# Substitutions in an antibody Fv against a cytochrome c5 family protein

The target was a cytochrome c5 family protein, or possibly one domain of it: MSKEAIEKRIEPAAQHYVAGEQSDQQASSGGGARSGEQVYNPFCAACHTSGVMGAPKINNAEDWEPRLAQGMDTVLSHAINGYNAMPPKGTCSDCSDDEIQAAIDYMIADI

The starting binder was an antibody Fv with heavy and light variable domains: VH: QITLKESGPTLVKPTQTLTLTCTVSGFSLTHYLIHWIRQPPGKALEWLGVIDSDDNKMYNAAFMSRLTITKDNSKNQVVLTMNNMDPVDTATYYCARTDRARGGLDYWGQGTLVTVSS VL: DIQMTQSPSSLSASVGDRVTITCKASQDIYKDLAWYQQKPGKAPKLLIYLASTRFTGVPDRFSGSGYGTDFTFTISSLQPEDIATYFCQQDTRLPWTFGQGTKLEIK

Computed backbone of the complex, before any changes:
Amino acid sequence: MSKEAIEKRIEPAAQHYVAGEQSDQQASSGGGARSGEQVYNPFCAACHTSGVMGAPKINNAEDWEPRLAQGMDTVLSHAINGYNAMPPKGTCSDCSDDEIQAAIDYMIADI
Amino acid sequence: QITLKESGPTLVKPTQTLTLTCTVSGFSLTHYLIHWIRQPPGKALEWLGVIDSDDNKMYNAAFMSRLTITKDNSKNQVVLTMNNMDPVDTATYYCARTDRARGGLDYWGQGTLVTVSS
Amino acid sequence: DIQMTQSPSSLSASVGDRVTITCKASQDIYKDLAWYQQKPGKAPKLLIYLASTRFTGVPDRFSGSGYGTDFTFTISSLQPEDIATYFCQQDTRLPWTFGQGTKLEIK
Repeated sequence: MSKEAIEKRIEPAAQHYVAGEQSDQQASSGGGARSGEQVYNPFCAACHTSGVMGAPKINNAEDWEPRLAQGMDTVLSHAINGYNAMPPKGTCSDCSDDEIQAAIDYMIADI
Repeated sequence: QITLKESGPTLVKPTQTLTLTCTVSGFSLTHYLIHWIRQPPGKALEWLGVIDSDDNKMYNAAFMSRLTITKDNSKNQVVLTMNNMDPVDTATYYCARTDRARGGLDYWGQGTLVTVSS
Repeated sequence: DIQMTQSPSSLSASVGDRVTITCKASQDIYKDLAWYQQKPGKAPKLLIYLASTRFTGVPDRFSGSGYGTDFTFTISSLQPEDIATYFCQQDTRLPWTFGQGTKLEIK
């Protein structure tokens, strides 16, 4: 069993996307999903760059291969629900499950 | 072959400090986490704490004020220090490892019984 | 802390019997459960992790199942060398916690 990382706390921000409408403008709601990198950098990097408390390091095949062999559903469940030193969703309380999956995909992209 | 071995005193007086050394062989402390676990006679195992490959540590809150875990990668040693020992701390003390990637405490030391008595 | 409760606390069975031990967690631990075998005077040995995955070299007669709070460990056909205490451990939340153990004897 591997250990998840201790994550720094970065407060999630609700975002509204504003298109260039002006007058009594209604910013278009910017609820677009964040990319894996956009989630990774503020919420995951503190622990997954250096492998704190057994966190699998970004793009490190040795760290990730056995966890991926347990199934992506297990990997995602740990990331969403918290696991040992890893808090739920890496403290990104407003991340969707898809955004968390995207962060995982970003961490394993170059394996 | 992978081994872990606990060494240190087997008898400690109340209020004294316990120091135990876990000496490992067959794997590198730079790739594995080392845990300390104890088993009081006739009772369940108790997790004490862990040290990772970069010397980050986490301790069981019940023991955190008395507990220090350190390691020396060049000597293949992990050291447990527990202050202010009490007779209720009488137990067999184990070190064990986890793989960074796999679950479970896959290899354990043989354990050392520490008796705390006047 | 997550409390782990095993049933039964002791068990007598004959060689060839199917043996079942249960473990209940006080809160959801998903599938983050390991099973260990401990013989008298010896260190525990890992048998099962992630509820159902056998550790390297563990015979097929040992198996585990469960998710959430209720877990089962089974020895499909008891052998003489299986006399030991068996215990579960959750590894989803620190501090890790262990069941009190089930002592298995041959009758």

Numbering runs sequentially along each chain, without an antibody scheme, and binder residues are labelled heavy or light. The structures and binding effects described here, however plausible, were computed and never measured.

The site had three parts. The target's loop from S50 to K57 presented M53 to the heavy chain. Its helical residues from E62 to N81 faced heavy CDR-H3 and light CDR-L1 and CDR-L2, and its loop from G82 to A85 met light CDR-L3. Each candidate was made from, and compared with, the best design up to that point, called the parent sequence.

## 1. Heavy R100T

Where heavy R100T was made, predicted affinity was preserved. This CDR-H3 arginine had formed a salt bridge with target D63 and hydrogen bonds with G51, A55 and R67, but sat near the positive K57. Threonine only grazed the target. The pose shifted and heavy A101 reached target R67 and Q70, perhaps compensating. The parent sequence was kept.

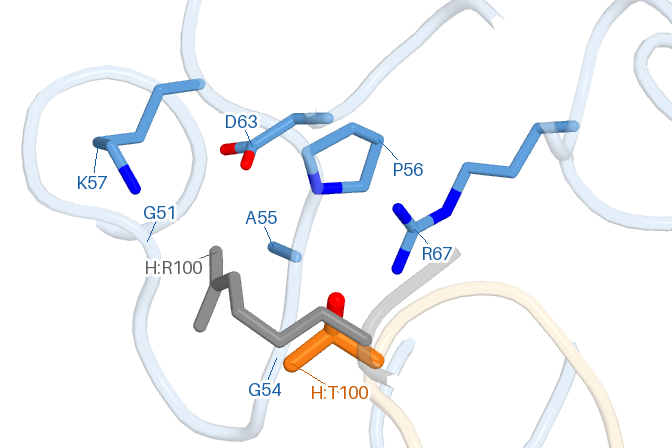
Heavy R100T, with the old side chain gray, the new one orange and target residues, including K57, D63 and R67, blue. Here and below, any dashes link polar atoms that lie close in one sampled model; the description keeps to bonds found in a majority of the models.

## 2. Heavy V50E

Grafting heavy V50E onto the parent sequence greatly loosened its predicted grip. The CDR-H2 valine had rested against target M53, and the candidate could not be placed reliably. Burying a charge beside a hydrophobic methionine was probably costly.

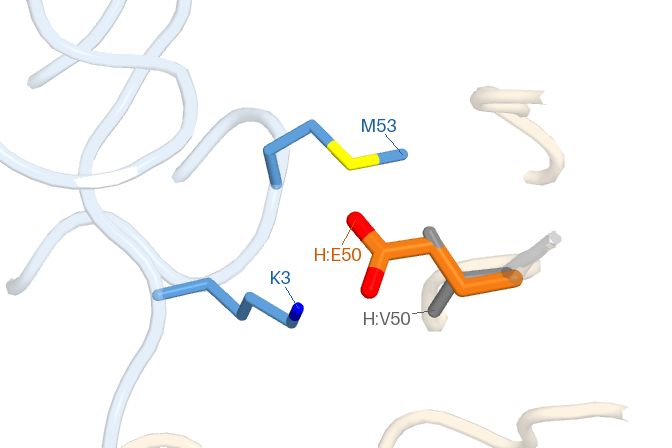
Heavy V50E laid onto the earlier pose, with target K3 and M53.

## 3. Heavy D52A and light T92S

Against the parent sequence, heavy D52A with light T92S was predicted to lose heavily on binding. Heavy D52 had touched target M53 and hydrogen-bonded to its backbone, while light T92 shared a backbone-to-backbone bond with target N84. No dependable pose emerged. Serine can keep a backbone bond, making alanine the likelier culprit, but neither was tested alone.

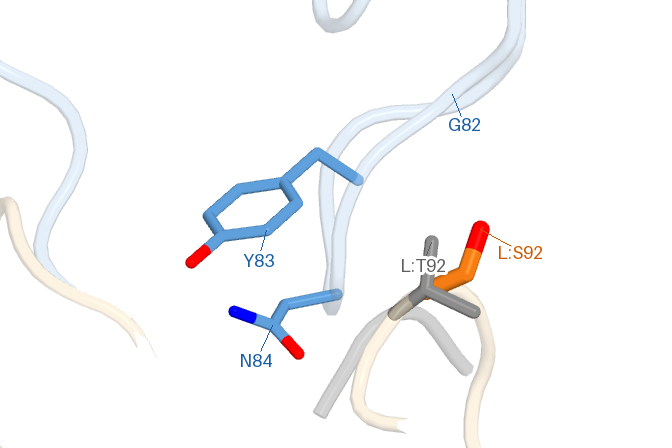
Light T92S with target G82, Y83 and N84.

## 4. Light D32M

For the light D32M candidate, expected binding was far weaker than the parent's. The CDR-L1 aspartate had hydrogen-bonded to target H78. Methionine is a poor partner for such a bond, which may explain the loss, although its own contacts were uncertain.

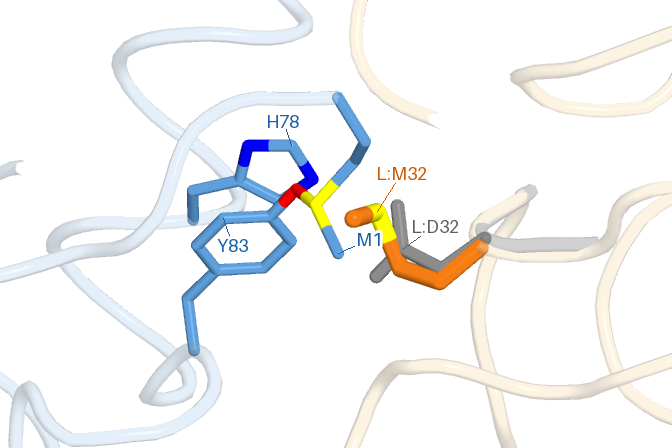
Light D32M laid onto the earlier pose, with target H78 and Y83.

## 5. Heavy L33W

Heavy L33W came out as a large regression in predicted binding. The CDR-H1 leucine had helped surround target M53, and the candidate had no convincing pose. Tryptophan is also hydrophobic, so its bulk was the more plausible problem.

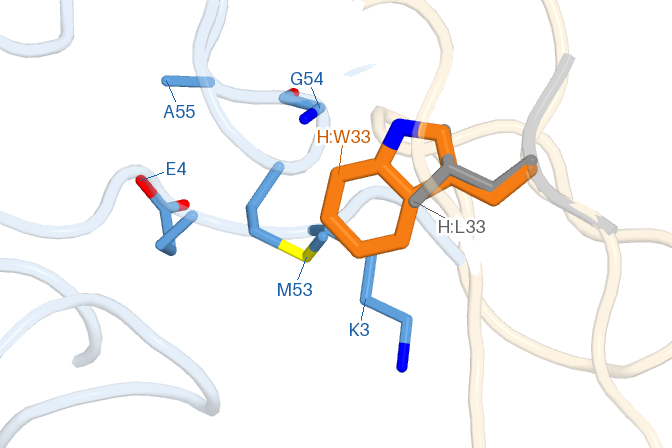
Heavy L33W laid onto the earlier pose, with target M53, G54 and A55.

## 6. Heavy R100S

Heavy R100S was neutral for predicted binding and was not kept. Serine gave up the salt bridge to target D63 but hydrogen-bonded to R67 and the G54 backbone. As with threonine, the pose shifted and heavy A101 gained contacts, suggesting that the interface could adjust to a small polar residue here.

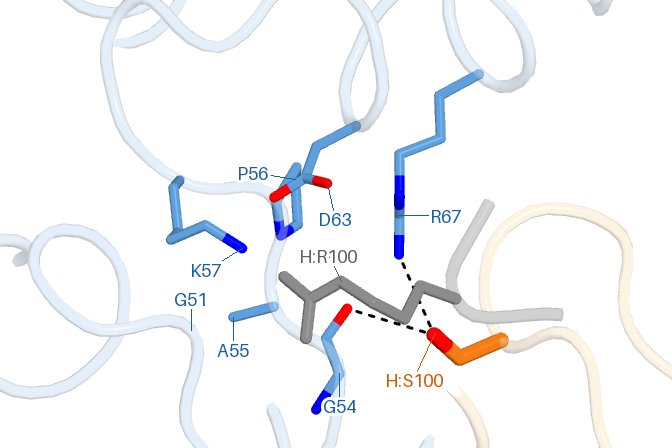
Heavy R100S with target G54, D63 and R67.

## 7. Heavy N56I and heavy D99W

Where heavy N56I and D99W were made together, predicted affinity fell sharply. Heavy N56 in CDR-H2 had only brushed target V52 and M53, and heavy D99 in CDR-H3 had no consistent target partner. The candidate could not be positioned with confidence, and the contacts did not explain the loss.

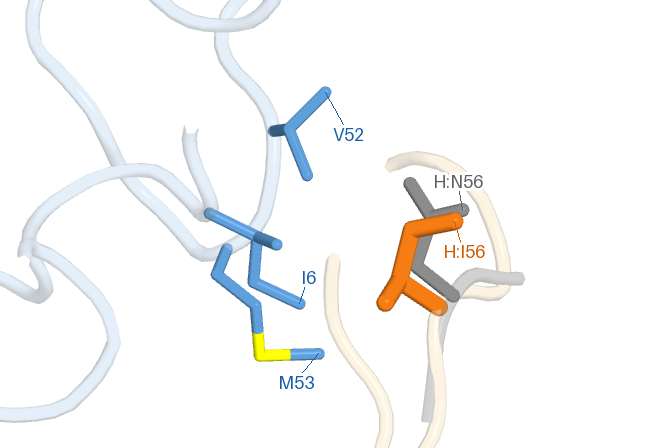
Heavy N56I laid onto the earlier pose, with target V52 and M53.

## 8. Light L94D

Introducing light L94D loosened the parent's modelled grip. The CDR-L3 leucine had lain against target N84. The new pose was uncertain, but aspartate offers less packing surface and resists being stripped of water, either of which could have hurt.

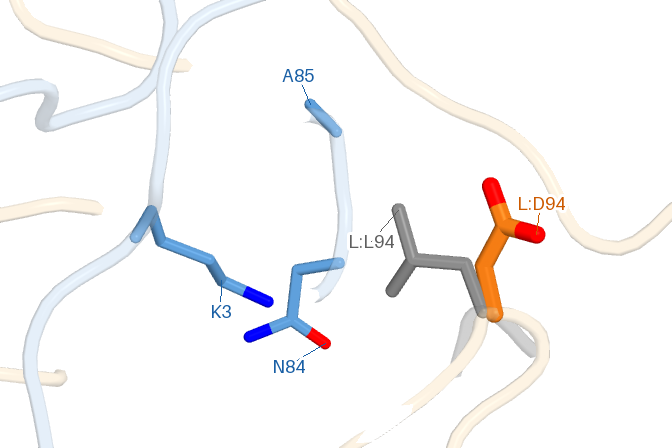
Light L94D laid onto the earlier pose, with target N84 and A85.

## 9. Heavy A101T

Against the parent sequence, heavy A101T was predicted to win on binding. The CDR-H3 alanine had touched target P66, whereas the larger threonine reached E62 as well. The pose shifted, bringing light Y30 against target S77. Fuller coverage of the helical surface probably helped, and the substitution was carried forward.

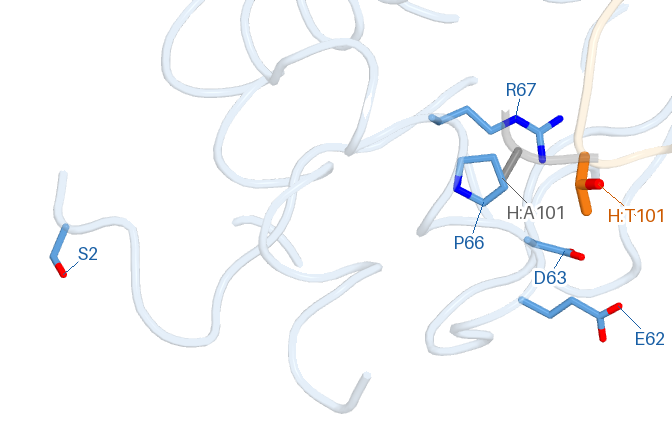
Heavy A101T with target E62, D63, P66 and R67.

## 10. Light K31G

For the light K31G candidate, expected binding was stronger than the parent's. In that parent, the CDR-L1 lysine had leaned on target Q70. Glycine made no lasting contact, but light Y30 now packed against target T74, light D32 hydrogen-bonded to target Q70, and light framework residue Y67 bonded to target T74. Removing a long side chain apparently made room for its neighbours, and the glycine was kept.

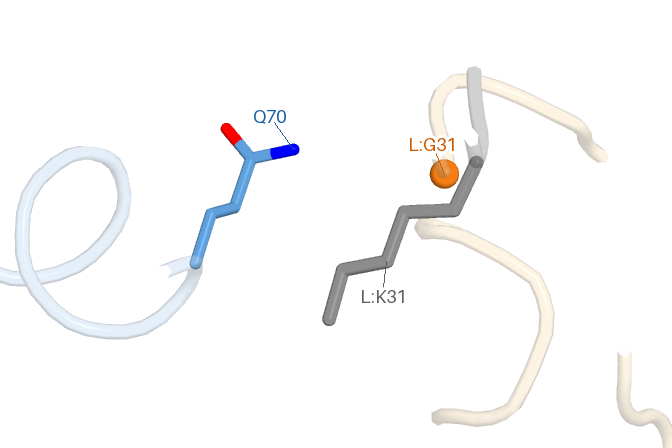
Light K31G with target Q70.

## 11. Heavy V50R and heavy R102W

Heavy V50R with R102W marked a large regression in computed binding and gave no trustworthy pose. Heavy V50 had packed against target M53, while heavy R102 in CDR-H3 only skimmed target P66. Like heavy V50E, this suggested that charge was unwelcome beside the methionine, though the tryptophan may have contributed.

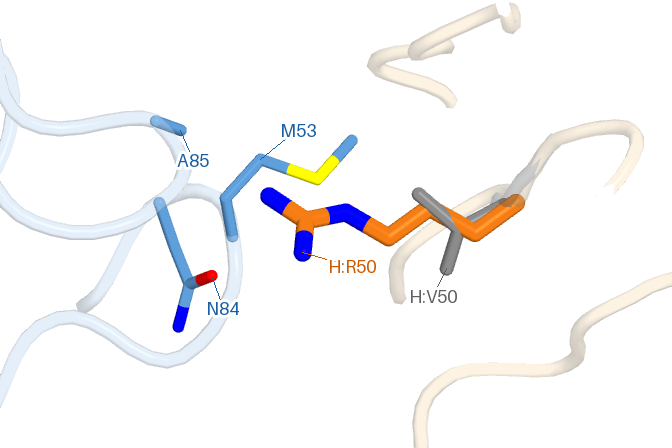
Heavy V50R laid onto the earlier pose, with target M53, N84 and A85.

## 12. Light T92Y and light W96Y

Light T92Y with W96Y was a large loss for predicted binding. Both CDR-L3 positions kept their hydrogen bonds to target N84, and light Y92 added contacts with target H78 and G82. Light D91 lost its bond to target N84, but that had also happened in the neutral candidates. The contacts therefore did not explain the result, and a busier interface was no guarantee of a better one.

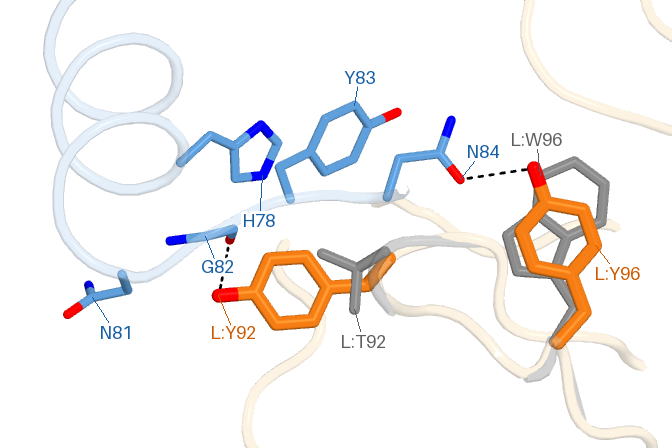
Light T92Y and W96Y with target H78, G82, Y83 and N84.

## 13. Light D32L

Where light D32L was made, modelled affinity dropped steeply. The aspartate by now hydrogen-bonded to both target Q70 and H78, which leucine's side chain cannot do, and no reliable pose was found. Together with light D32M, this pointed to a need for polar chemistry here.

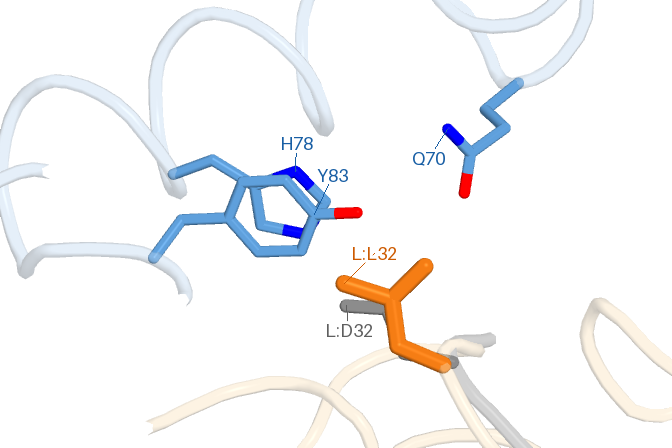
Light D32L with target Q70, H78 and Y83.

## 14. Heavy D54Y and heavy T98E

Grafting heavy D54Y and T98E onto the parent sequence improved its predicted grip. The CDR-H2 aspartate had scarcely reached target S50, whereas tyrosine bonded to its backbone and packed against both S50 and V52. Heavy position 98 in CDR-H3 had no stable target contact before or after. The tyrosine offered the visible explanation, but an indirect effect of the glutamate remained possible. Both were carried forward.

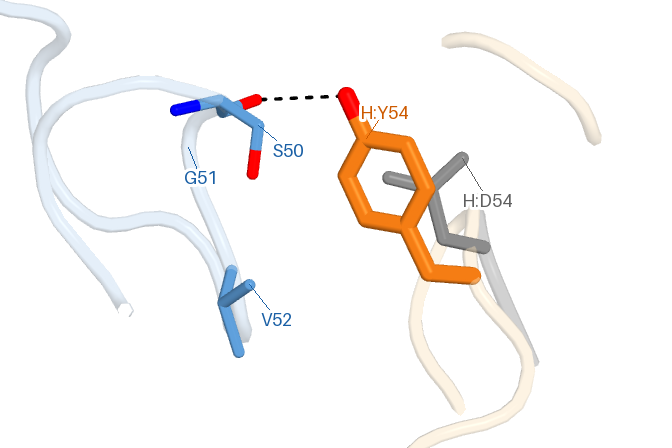
Heavy D54Y with target S50, G51 and V52.

## 15. Heavy Y54D and heavy R100Y

Against the parent sequence, heavy Y54D with R100Y was predicted to lose on binding. Restoring aspartate gave up the hold on target S50 and V52. Heavy Y100 traded the salt bridge for hydrogen bonds to target K57 and D63, and some packing elsewhere disappeared. The cost could not be divided between the two substitutions.

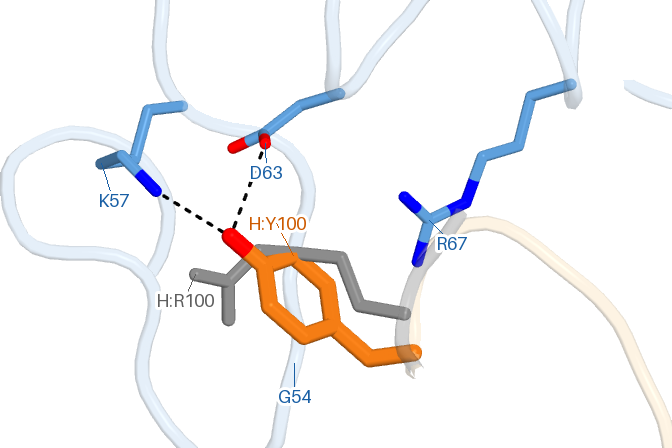
Heavy R100Y, the old binder laid onto the new pose, with target G54, K57, D63 and R67.

## 16. Heavy R100D

For the heavy R100D candidate, expected binding was weaker than the parent's. Aspartate kept only the backbone bond to target R67, losing the salt bridge and the packing against G54 and D63. Serine and threonine had been tolerated, albeit in an earlier parent, so repulsion from target D63 may have mattered more than the missing bridge.

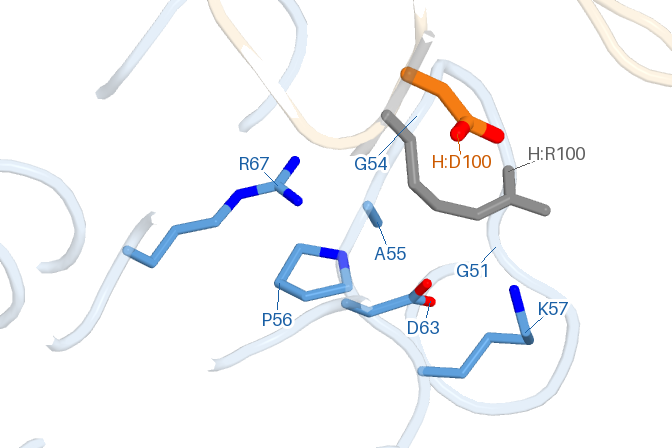
Heavy R100D with target G54, K57, D63 and R67.

## 17. Heavy D52L

Heavy D52L registered as a large regression in predicted binding, with its pose unresolved. The aspartate had both packed against target M53 and bonded to its backbone. Leucine could supply packing but not that bond, a shortcoming shared by the earlier alanine and a likely reason for the loss.

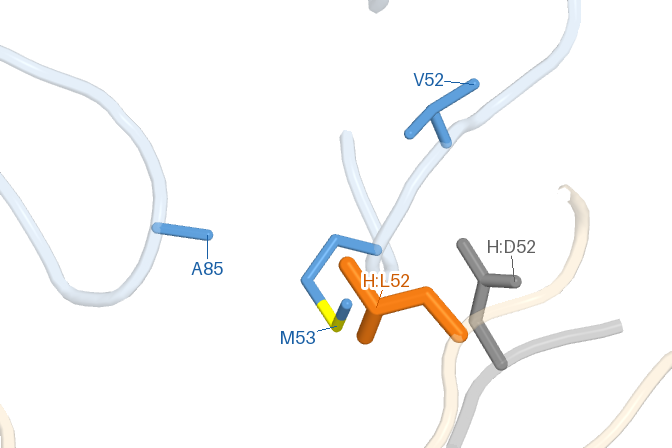
Heavy D52L laid onto the earlier pose, with target V52, M53 and A85.

## The final design and what the target wants

The best design came from candidate 14 and carried heavy D54Y, T98E and A101T with light K31G. It had a confidently modelled interface and was predicted to bind far better than the start.

Its sequence was: VH: QITLKESGPTLVKPTQTLTLTCTVSGFSLTHYLIHWIRQPPGKALEWLGVIDSYDNKMYNAAFMSRLTITKDNSKNQVVLTMNNMDPVDTATYYCAREDRTRGGLDYWGQGTLVTVSS VL: DIQMTQSPSSLSASVGDRVTITCKASQDIYGDLAWYQQKPGKAPKLLIYLASTRFTGVPDRFSGSGYGTDFTFTISSLQPEDIATYFCQQDTRLPWTFGQGTKLEIK

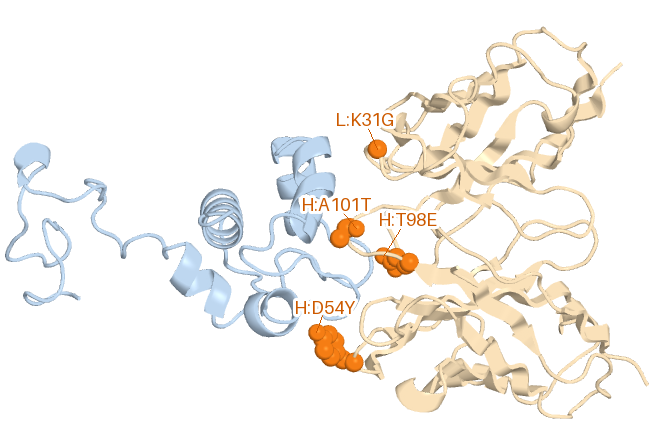
The final complex, with the target pale blue, the binder pale orange and side chains that differ from the start as orange spheres.

Around target M53, the predictions favored modest hydrophobic side chains at heavy L33 and V50, with heavy D52 bonding to the backbone. They also favored tyrosine at heavy 54, beside target S50 and V52, although that gain came together with heavy E98.

Along the helical surface, they favored threonine at heavy 101, aspartate at light 32 for target Q70 and H78, and glycine at light 31, which seemed to let light Y30 and Y67 reach target T74. Heavy 100 accepted arginine or, in the starting design, a small neutral polar residue. Around target N84, they favored keeping light T92, L94 and W96.

The predictions argued against charge at heavy 50, great bulk at heavy 33, nonpolar replacements for heavy D52 or light D32, and aspartate at heavy 100 or light 94. They also disfavored paired tyrosines at light 92 and 96, and heavy N56I combined with D99W.